A minibinder at the strands of a baculovirus RNA 2'-phosphotransferase

The surface covered by the binder in this study lay on the RNA 2'-phosphotransferase of Gammabaculovirus. It was formed by several short strands, one near the end of the chain, together with neighboring loops and helices. Hydrophobic side chains, lysines and exposed backbone groups lay close together there. All structures and binding outcomes described here were computational predictions, and none was measured.

The target sequence was: MSYSVCKNAEMQISRSMCYLLRHDRNFITSSDGFVSIDTLAKKLNISNQQITEIAHRDSKNRYEINNDMIRAVQGHSNRHVDFKMDKVAINYKGIAVHGTFKKHLNSIISHGLKRMSRNHIHLATSKNNARKNANVFIYINIRHCLKDGMIFYFSSNGYILTMGFDGTIPSKYIVKYEFA

The 69-residue starting binder was: MSERFSGNNVSNMSREERRELVRQLLEGGFDASQIKEILSEEERREVIAFLKKDGTPEELAEFLRILSQ

Computed backbone of the complex, before any changes:
Amino acid sequence: MSYSVCKNAEMQISRSMCYLLRHDRNFITSSDGFVSIDTLAKKLNISNQQITEIAHRDSKNRYEINNDMIRAVQGHSNRHVDFKMDKVAINYKGIAVHGTFKKHLNSIISHGLKRMSRNHIHLATSKNNARKNANVFIYINIRHCLKDGMIFYFSSNGYILTMGFDGTIPSKYIVKYEFA
Amino acid sequence: MSERFSGNNVSNMSREERRELVRQLLEGGFDASQIKEILSEEERREVIAFLKKDGTPEELAEFLRILSQ
Repeated sequence: MSYSVCKNAEMQISRSMCYLLRHDRNFITSSDGFVSIDTLAKKLNISNQQITEIAHRDSKNRYEINNDMIRAVQGHSNRHVDFKMDKVAINYKGIAVHGTFKKHLNSIISHGLKRMSRNHIHLATSKNNARKNANVFIYINIRHCLKDGMIFYFSSNGYILTMGFDGTIPSKYIVKYEFA
Repeated sequence: MSERFSGNNVSNMSREERRELVRQLLEGGFDASQIKEILSEEERREVIAFLKKDGTPEELAEFLRILSQ
């Protein structure tokens, strides 16, 4: 067995970590999304050190480690996960952009940008940091949203998250869309 | 041809859509680099032309002030 087999196993473990921390409703029970590294390691049948190394090597900075606890920092679909993130101030003057695909655009224009099965709608602070495979970029008037009482949070990996109004950013807050 | 065009080009927007775009840009607190990310150079020229024809002197002045930062 060579190093390439070890890399393939690590990639499979990383995919399982991401799924468990973001989407498995029976695995994550705490409101802040943290689970012990020991519990995750036992579930995946690997060492605590391997968990830590995979999380630290993650180029997308998808994980947060605090002492012996780990969580995914975005993309949760688990409804009992609670936010422990800094709120975006009402006077924030930055860009908020959502990367998506052309097949979703008409629905977003008609019905707004929805969180779907996730806890939050994810926005980037620039097009360059938006979803890399996106072919549509939707610019949100975040200042208008904030003035109307919509609550936004900064994530630890540099994104902006919101539950919208009832899970939606209404289409009236869309400034413009652009094709890639 | 009277078909709807679903692009992001400012020239393809209705008058009402362009009015809303301007309102959002002026109220959004954007700086010049942010406007340039949202609007291409051609689209910025189209917004200026629209404001000269359909906007107020105050709207045009504010848009140009933002772009000059």

At the start, an early binder loop met target Y177 and E178, helix 1 rested on target V175, helix 2 lay against target I95 and Y139, and E43 in helix 3 paired with target K176. Each design made two changes to the template, meaning the best binder so far, and was compared with it. Because changes came in pairs, their separate contributions can only be inferred. Below, residues numbered above 69 always belong to the target, and the rest to the binder.

The first design, Q34F with L39R, was inferior by the score. In helix 2, Q34 had donated a hydrogen bond to the backbone of target K93 and packed on I95, while loop residue L39 had rested against K176. The variant had no reliable pose, so its contacts were unknown. Phenylalanine cannot make that hydrogen bond, and arginine beside a lysine may have been repelled.

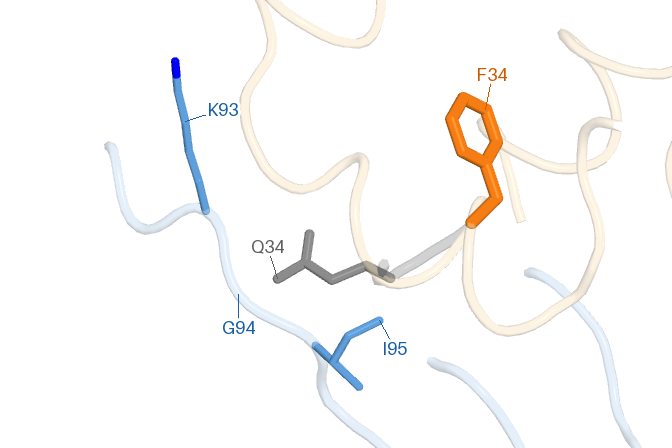
Q34F laid onto the template's pose near target K93, G94 and I95, with the old side chain gray, the new one orange and target residues blue. Only one of the repeated predictions is pictured each time, with dashes for its possible hydrogen bonds; a bond that most other predictions lack is treated as absent in the text.

The second design combined N8D and Q34A and was predicted to stabilize the complex greatly. Loop residue 8 moved from target Y177 and E178 to Y177 and F179. A34 gave up the glutamine's contacts and sat against G94. Meanwhile, binder D31 gained a backbone-to-backbone hydrogen bond with K93, the Q24 backbone bonded to N141, and E37 packed on K127. The small alanine may have let the two backbones approach, and aspartate may have suited the lysine-rich surroundings. Both changes entered the template.

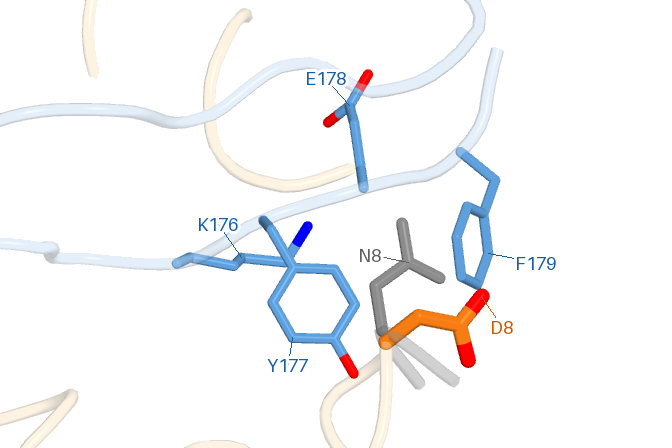
N8D beside target K176, Y177, E178 and F179.

G7W with G29Q was far inferior by the score. Both glycines lay in loops, where G7 had bonded through its backbone to target Y177 and G29 had only grazed Y92, K93 and R143. No dependable arrangement emerged for the variant. Glycine permits turns and close approaches that larger residues resist, and either loop may have needed that freedom.

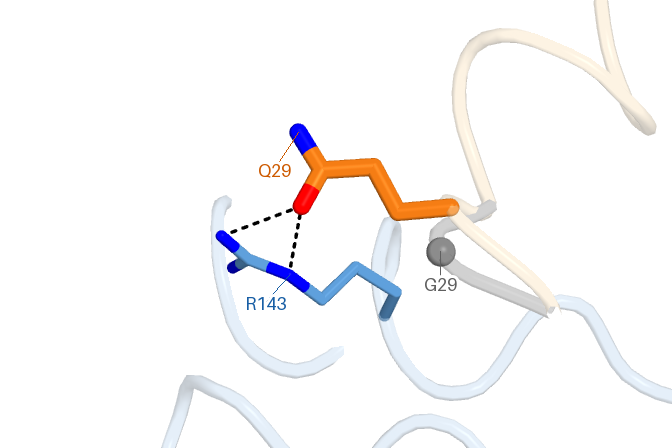
G29Q near target R143.

Next came D8N and A34V, which were predicted to destabilize the complex severely. N8 bonded to the backbone of target Y177 but left F179, and V34 touched I95 as well as G94. However, the D31 bond to K93, the Q24 backbone bond to N141 and the packing of binder F5 on I109 all disappeared. Branched valine, which also favors helices less than alanine does, may have held helix 2 away from the target.

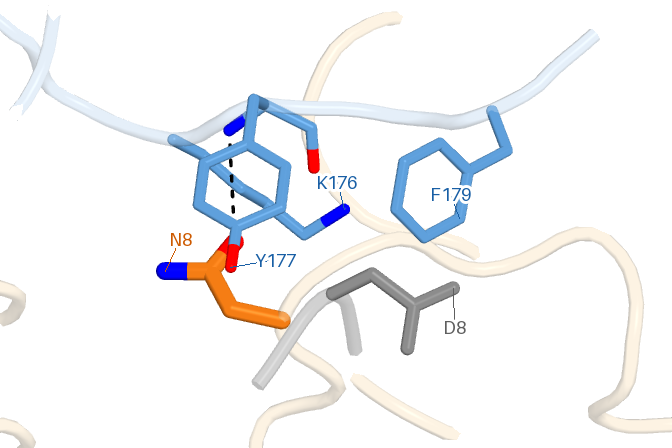
D8N with target K176, Y177 and F179.

The pair D8L and L39D proved much inferior by the score. D8 had lain on target Y177 and F179, and L39 on K176, but the new complex could not be placed with confidence. Although aspartate might seem a natural partner for that lysine, it removed nonpolar surface that could cover the lysine's hydrocarbon stem.

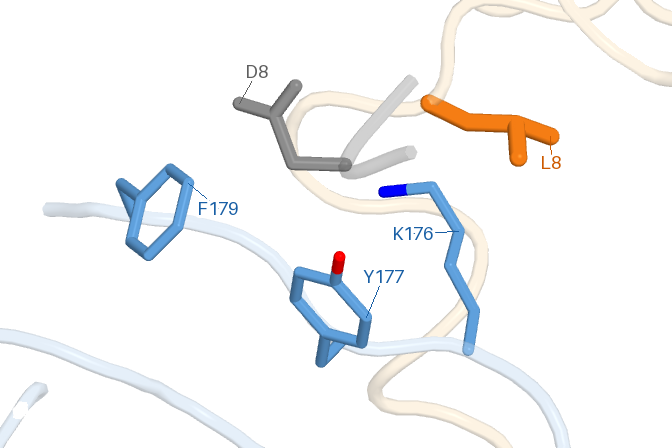
D8L laid onto the template's pose by target K176, Y177 and F179.

For G28W with I38F, a large destabilization was predicted. G28 in helix 1 had only brushed target N141 and R143. I38 in helix 2 had been much more involved, packing on I95, Y139 and K176 and bonding to K176 through its backbone. The variant's pose was uncertain, and either aromatic ring might have been too bulky for its site.

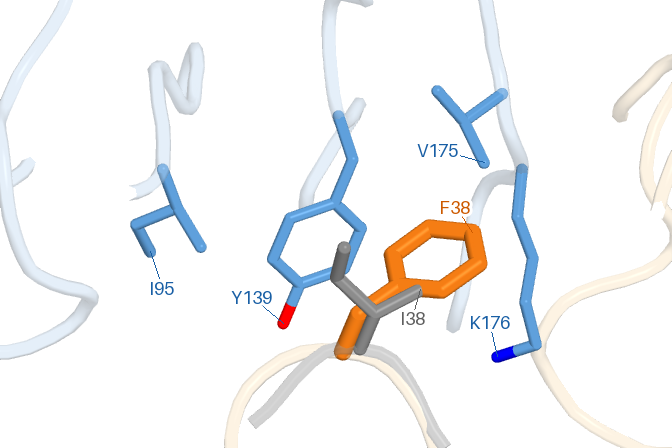
I38F laid onto the template's pose among target I95, Y139, V175 and K176.

R4F and F5W, in the early loop, gave a design inferior by the score. R4 had skimmed target S171, K172 and I174, whereas F4 found no consistent partner. W5 kept the phenylalanine's packing on I109 and Y177 and its backbone bond to Y177, but lost I174. Binder E37 also stopped packing on K127. The larger ring apparently fitted this hydrophobic patch less completely.

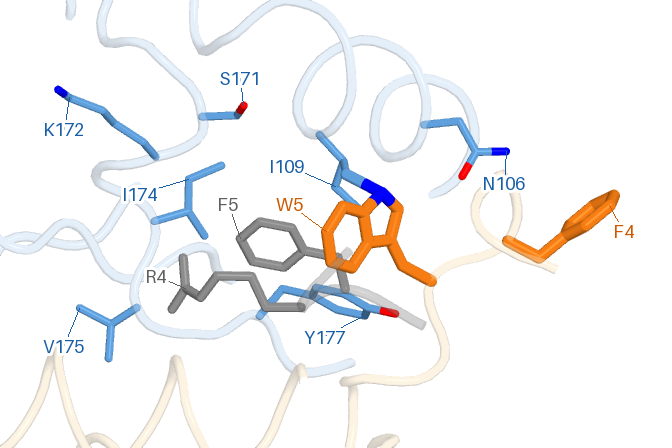
F5W and R4F near target N106, I109, S171, K172, I174, V175 and Y177.

D31N together with I38L was predicted to be strongly destabilizing. Loop residue D31 had packed on target K93 and bonded to its backbone, while I38 had occupied the site between I95, Y139 and K176. No trustworthy pose was obtained. Conservative as they look, one change removed a negative charge beside a lysine and the other moved a side-chain branch, so charge or shape could have mattered.

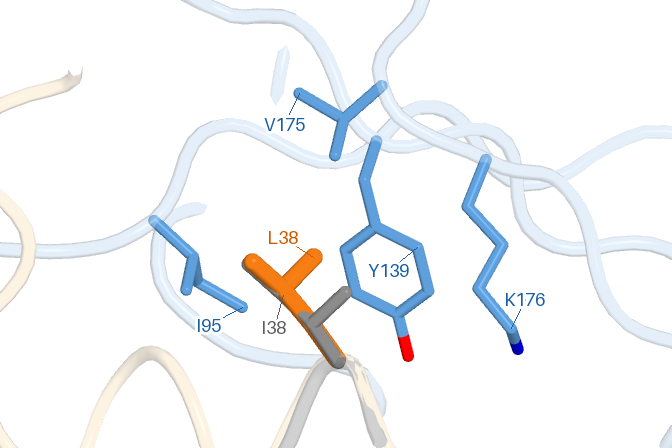
I38L laid onto the template's pose against target I95, Y139, V175 and K176.

With D8E and L39F, the binder was inferior by the score. E8 added target E178 to the aspartate's partners, F39 reached V175 as well as K176, and the backbone of binder G28 bonded to R143. Against these gains, F5 left I109, E37 no longer packed on K127, and Q24 lost its backbone bond to N141. The larger side chains seemed to win local contacts by shifting the rest of the binder.

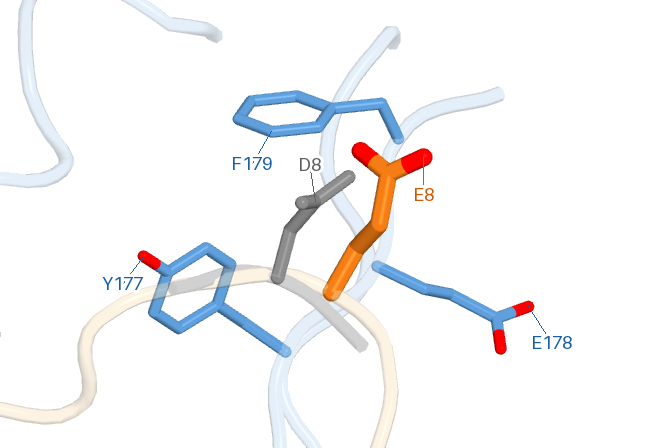
D8E alongside target Y177, E178 and F179.

Combining F5E with D8L was predicted to destabilize the complex. E5 abandoned target I109, I174 and Y177 and merely grazed F179. L8 packed on Y177 and bonded to it backbone to backbone, but binder Q24 lost its backbone bond to N141, and E37 lost its packing on K127 and its bond to Y139. A carboxylate was probably a poor substitute for a ring on that nonpolar patch.

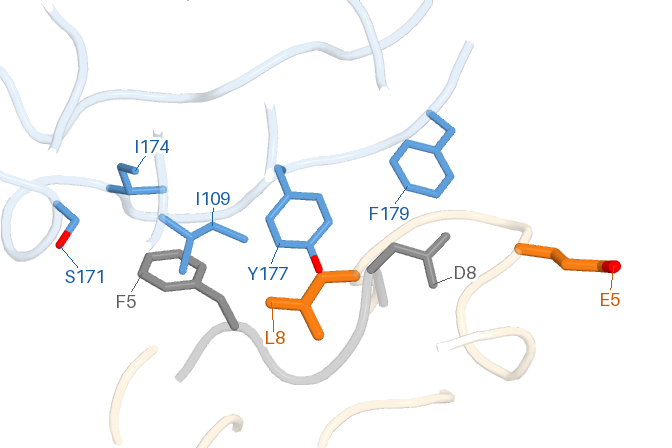
D8L and F5E with target I109, S171, I174, Y177 and F179.

The design carrying L21Q and I38F was markedly inferior by the score. L21 in helix 1 had packed on target V175, and I38 on I95, Y139 and K176. No convincing pose remained to inspect. This was the third replacement of I38 to accompany a large setback, suggesting a preference for isoleucine's shape, though polar Q21 could also have contributed.

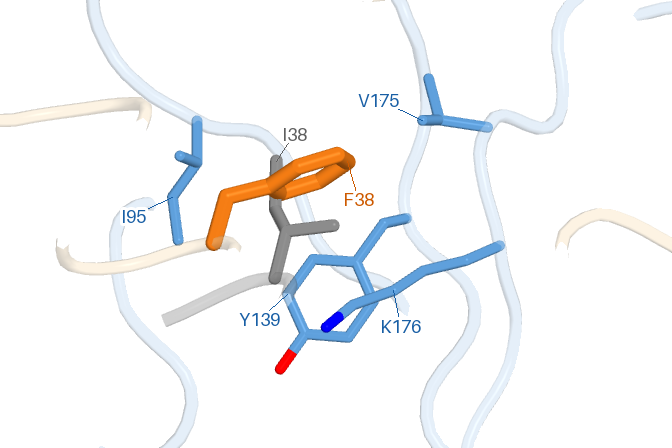
I38F amid target I95, Y139, V175 and K176.

D8S and A34Q were predicted to destabilize the complex substantially. The packing of D8 on target Y177 and F179, and of A34 on G94, gave way to an ill-defined arrangement. Phenylalanine, valine and glutamine at position 34 had now all appeared in inferior designs, consistent with little room there, although the two designs that replaced alanine had also lost D8.

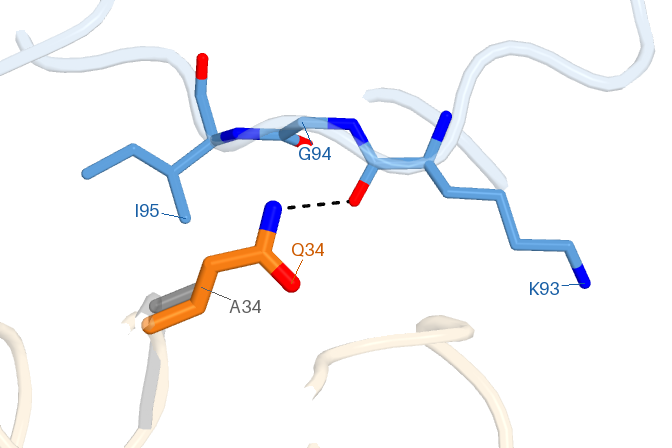
A34Q next to target K93, G94 and I95.

The changes F5R and D8Y left the binder inferior by the score. Y8 retained the aspartate's partners, target Y177 and F179, but R5 made no persistent contact where phenylalanine had met I109, I174 and Y177. Binder F30 also lost touch with N141. As with glutamate, a charged residue at position 5 appeared unable to use the hydrophobic patch.

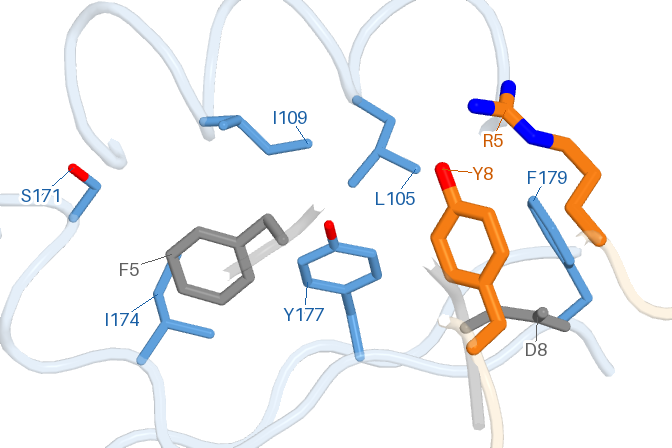
D8Y and F5R near target L105, I109, S171, I174, Y177 and F179.

F30Y with E43D was superior by the score. In its loop, F30 had packed on target N141 and V175, whereas Y30 lay against G94. The shorter D43 preserved the salt bridge to K176. The backbone bond from binder I38 to K176 was lost, but D8 now bonded to K176 through its own backbone and to the backbone of F179 through its side chain. Firmer attachment of the early loop may have explained the gain, and both changes were carried forward.

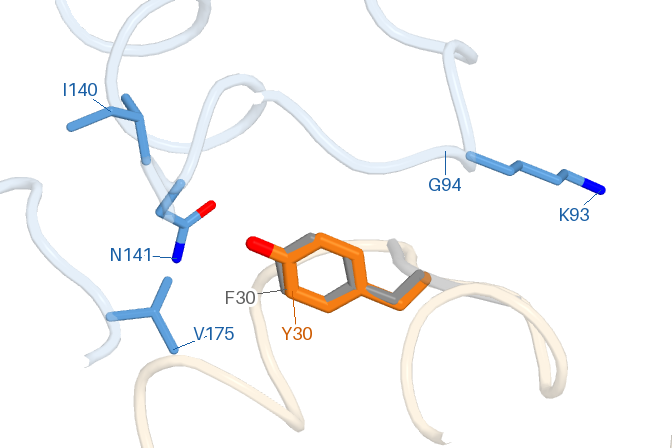
F30Y with target K93, G94, I140, N141 and V175.

Introducing G7I and Y30Q made the design far inferior by the score. In the template, G7 had lightly touched target Y177 and Y30 had covered G94. The variant lacked a credible pose. Like tryptophan earlier, isoleucine at position 7 may have crowded or stiffened the loop, while glutamine removed the flat ring at position 30.

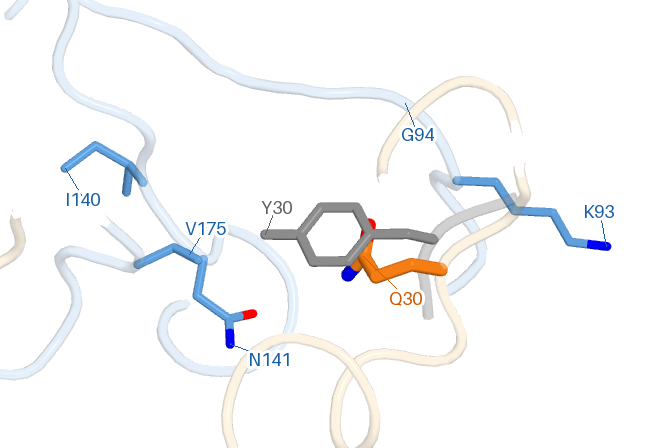
Y30Q laid onto the template's pose near target K93, G94, I140, N141 and V175.

M13Y and E27D were predicted to stabilize the complex. Loop residue M13 had packed on target K176, which Y13 scarcely reached. In helix 1, E27 had only grazed R143, but D27 formed a salt bridge with K147. Binder F5 extended its packing to V175 and K176, and the G7 backbone bonded to Y177, although L21 left V175. The new ion pair and better-seated loop plausibly outweighed the lost packing. Both changes were kept.

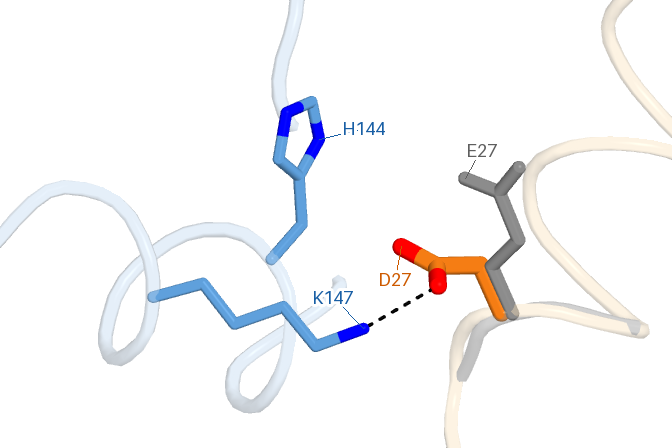
E27D beside target H144 and K147.

This design was the best overall, far superior to the start by the score and with a confidently predicted interface. It carried N8D, M13Y, E27D, F30Y, Q34A and E43D.

Its sequence was: MSERFSGDNVSNYSREERRELVRQLLDGGYDASAIKEILSEEDRREVIAFLKKDGTPEELAEFLRILSQ

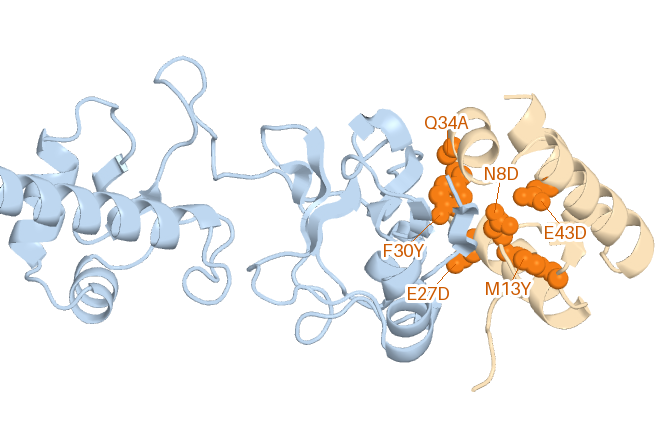
The final complex, with the target pale blue, the binder pale orange and side chains that differ from the start shown as orange spheres.

The predictions favored a binder that lay closely along the target strand from V175 to F179. Phenylalanine at binder position 5 covered target I109 and I174 through Y177, while G7 and D8 supplied hydrogen bonds to the strand. Isoleucine at 38 fitted among target I95, Y139 and K176, with leucine at 39 alongside. A small alanine at 34 and a tyrosine at 30 suited target G94. Around these contacts, binder D43 and D27 paired with target K176 and K147, D31 met K93, Q24 bonded to N141 and K172, and E37 to K127 and Y139.

With the caution that no change was tested alone, the predictions argued against charge or a larger ring at position 5, bulk at 7 and 34, and replacing D8, I38 or L39. Extra local contacts did not help when backbone hydrogen bonds were lost elsewhere without replacement. The favored design combined closely fitting nonpolar groups with short acidic side chains near the target's lysines.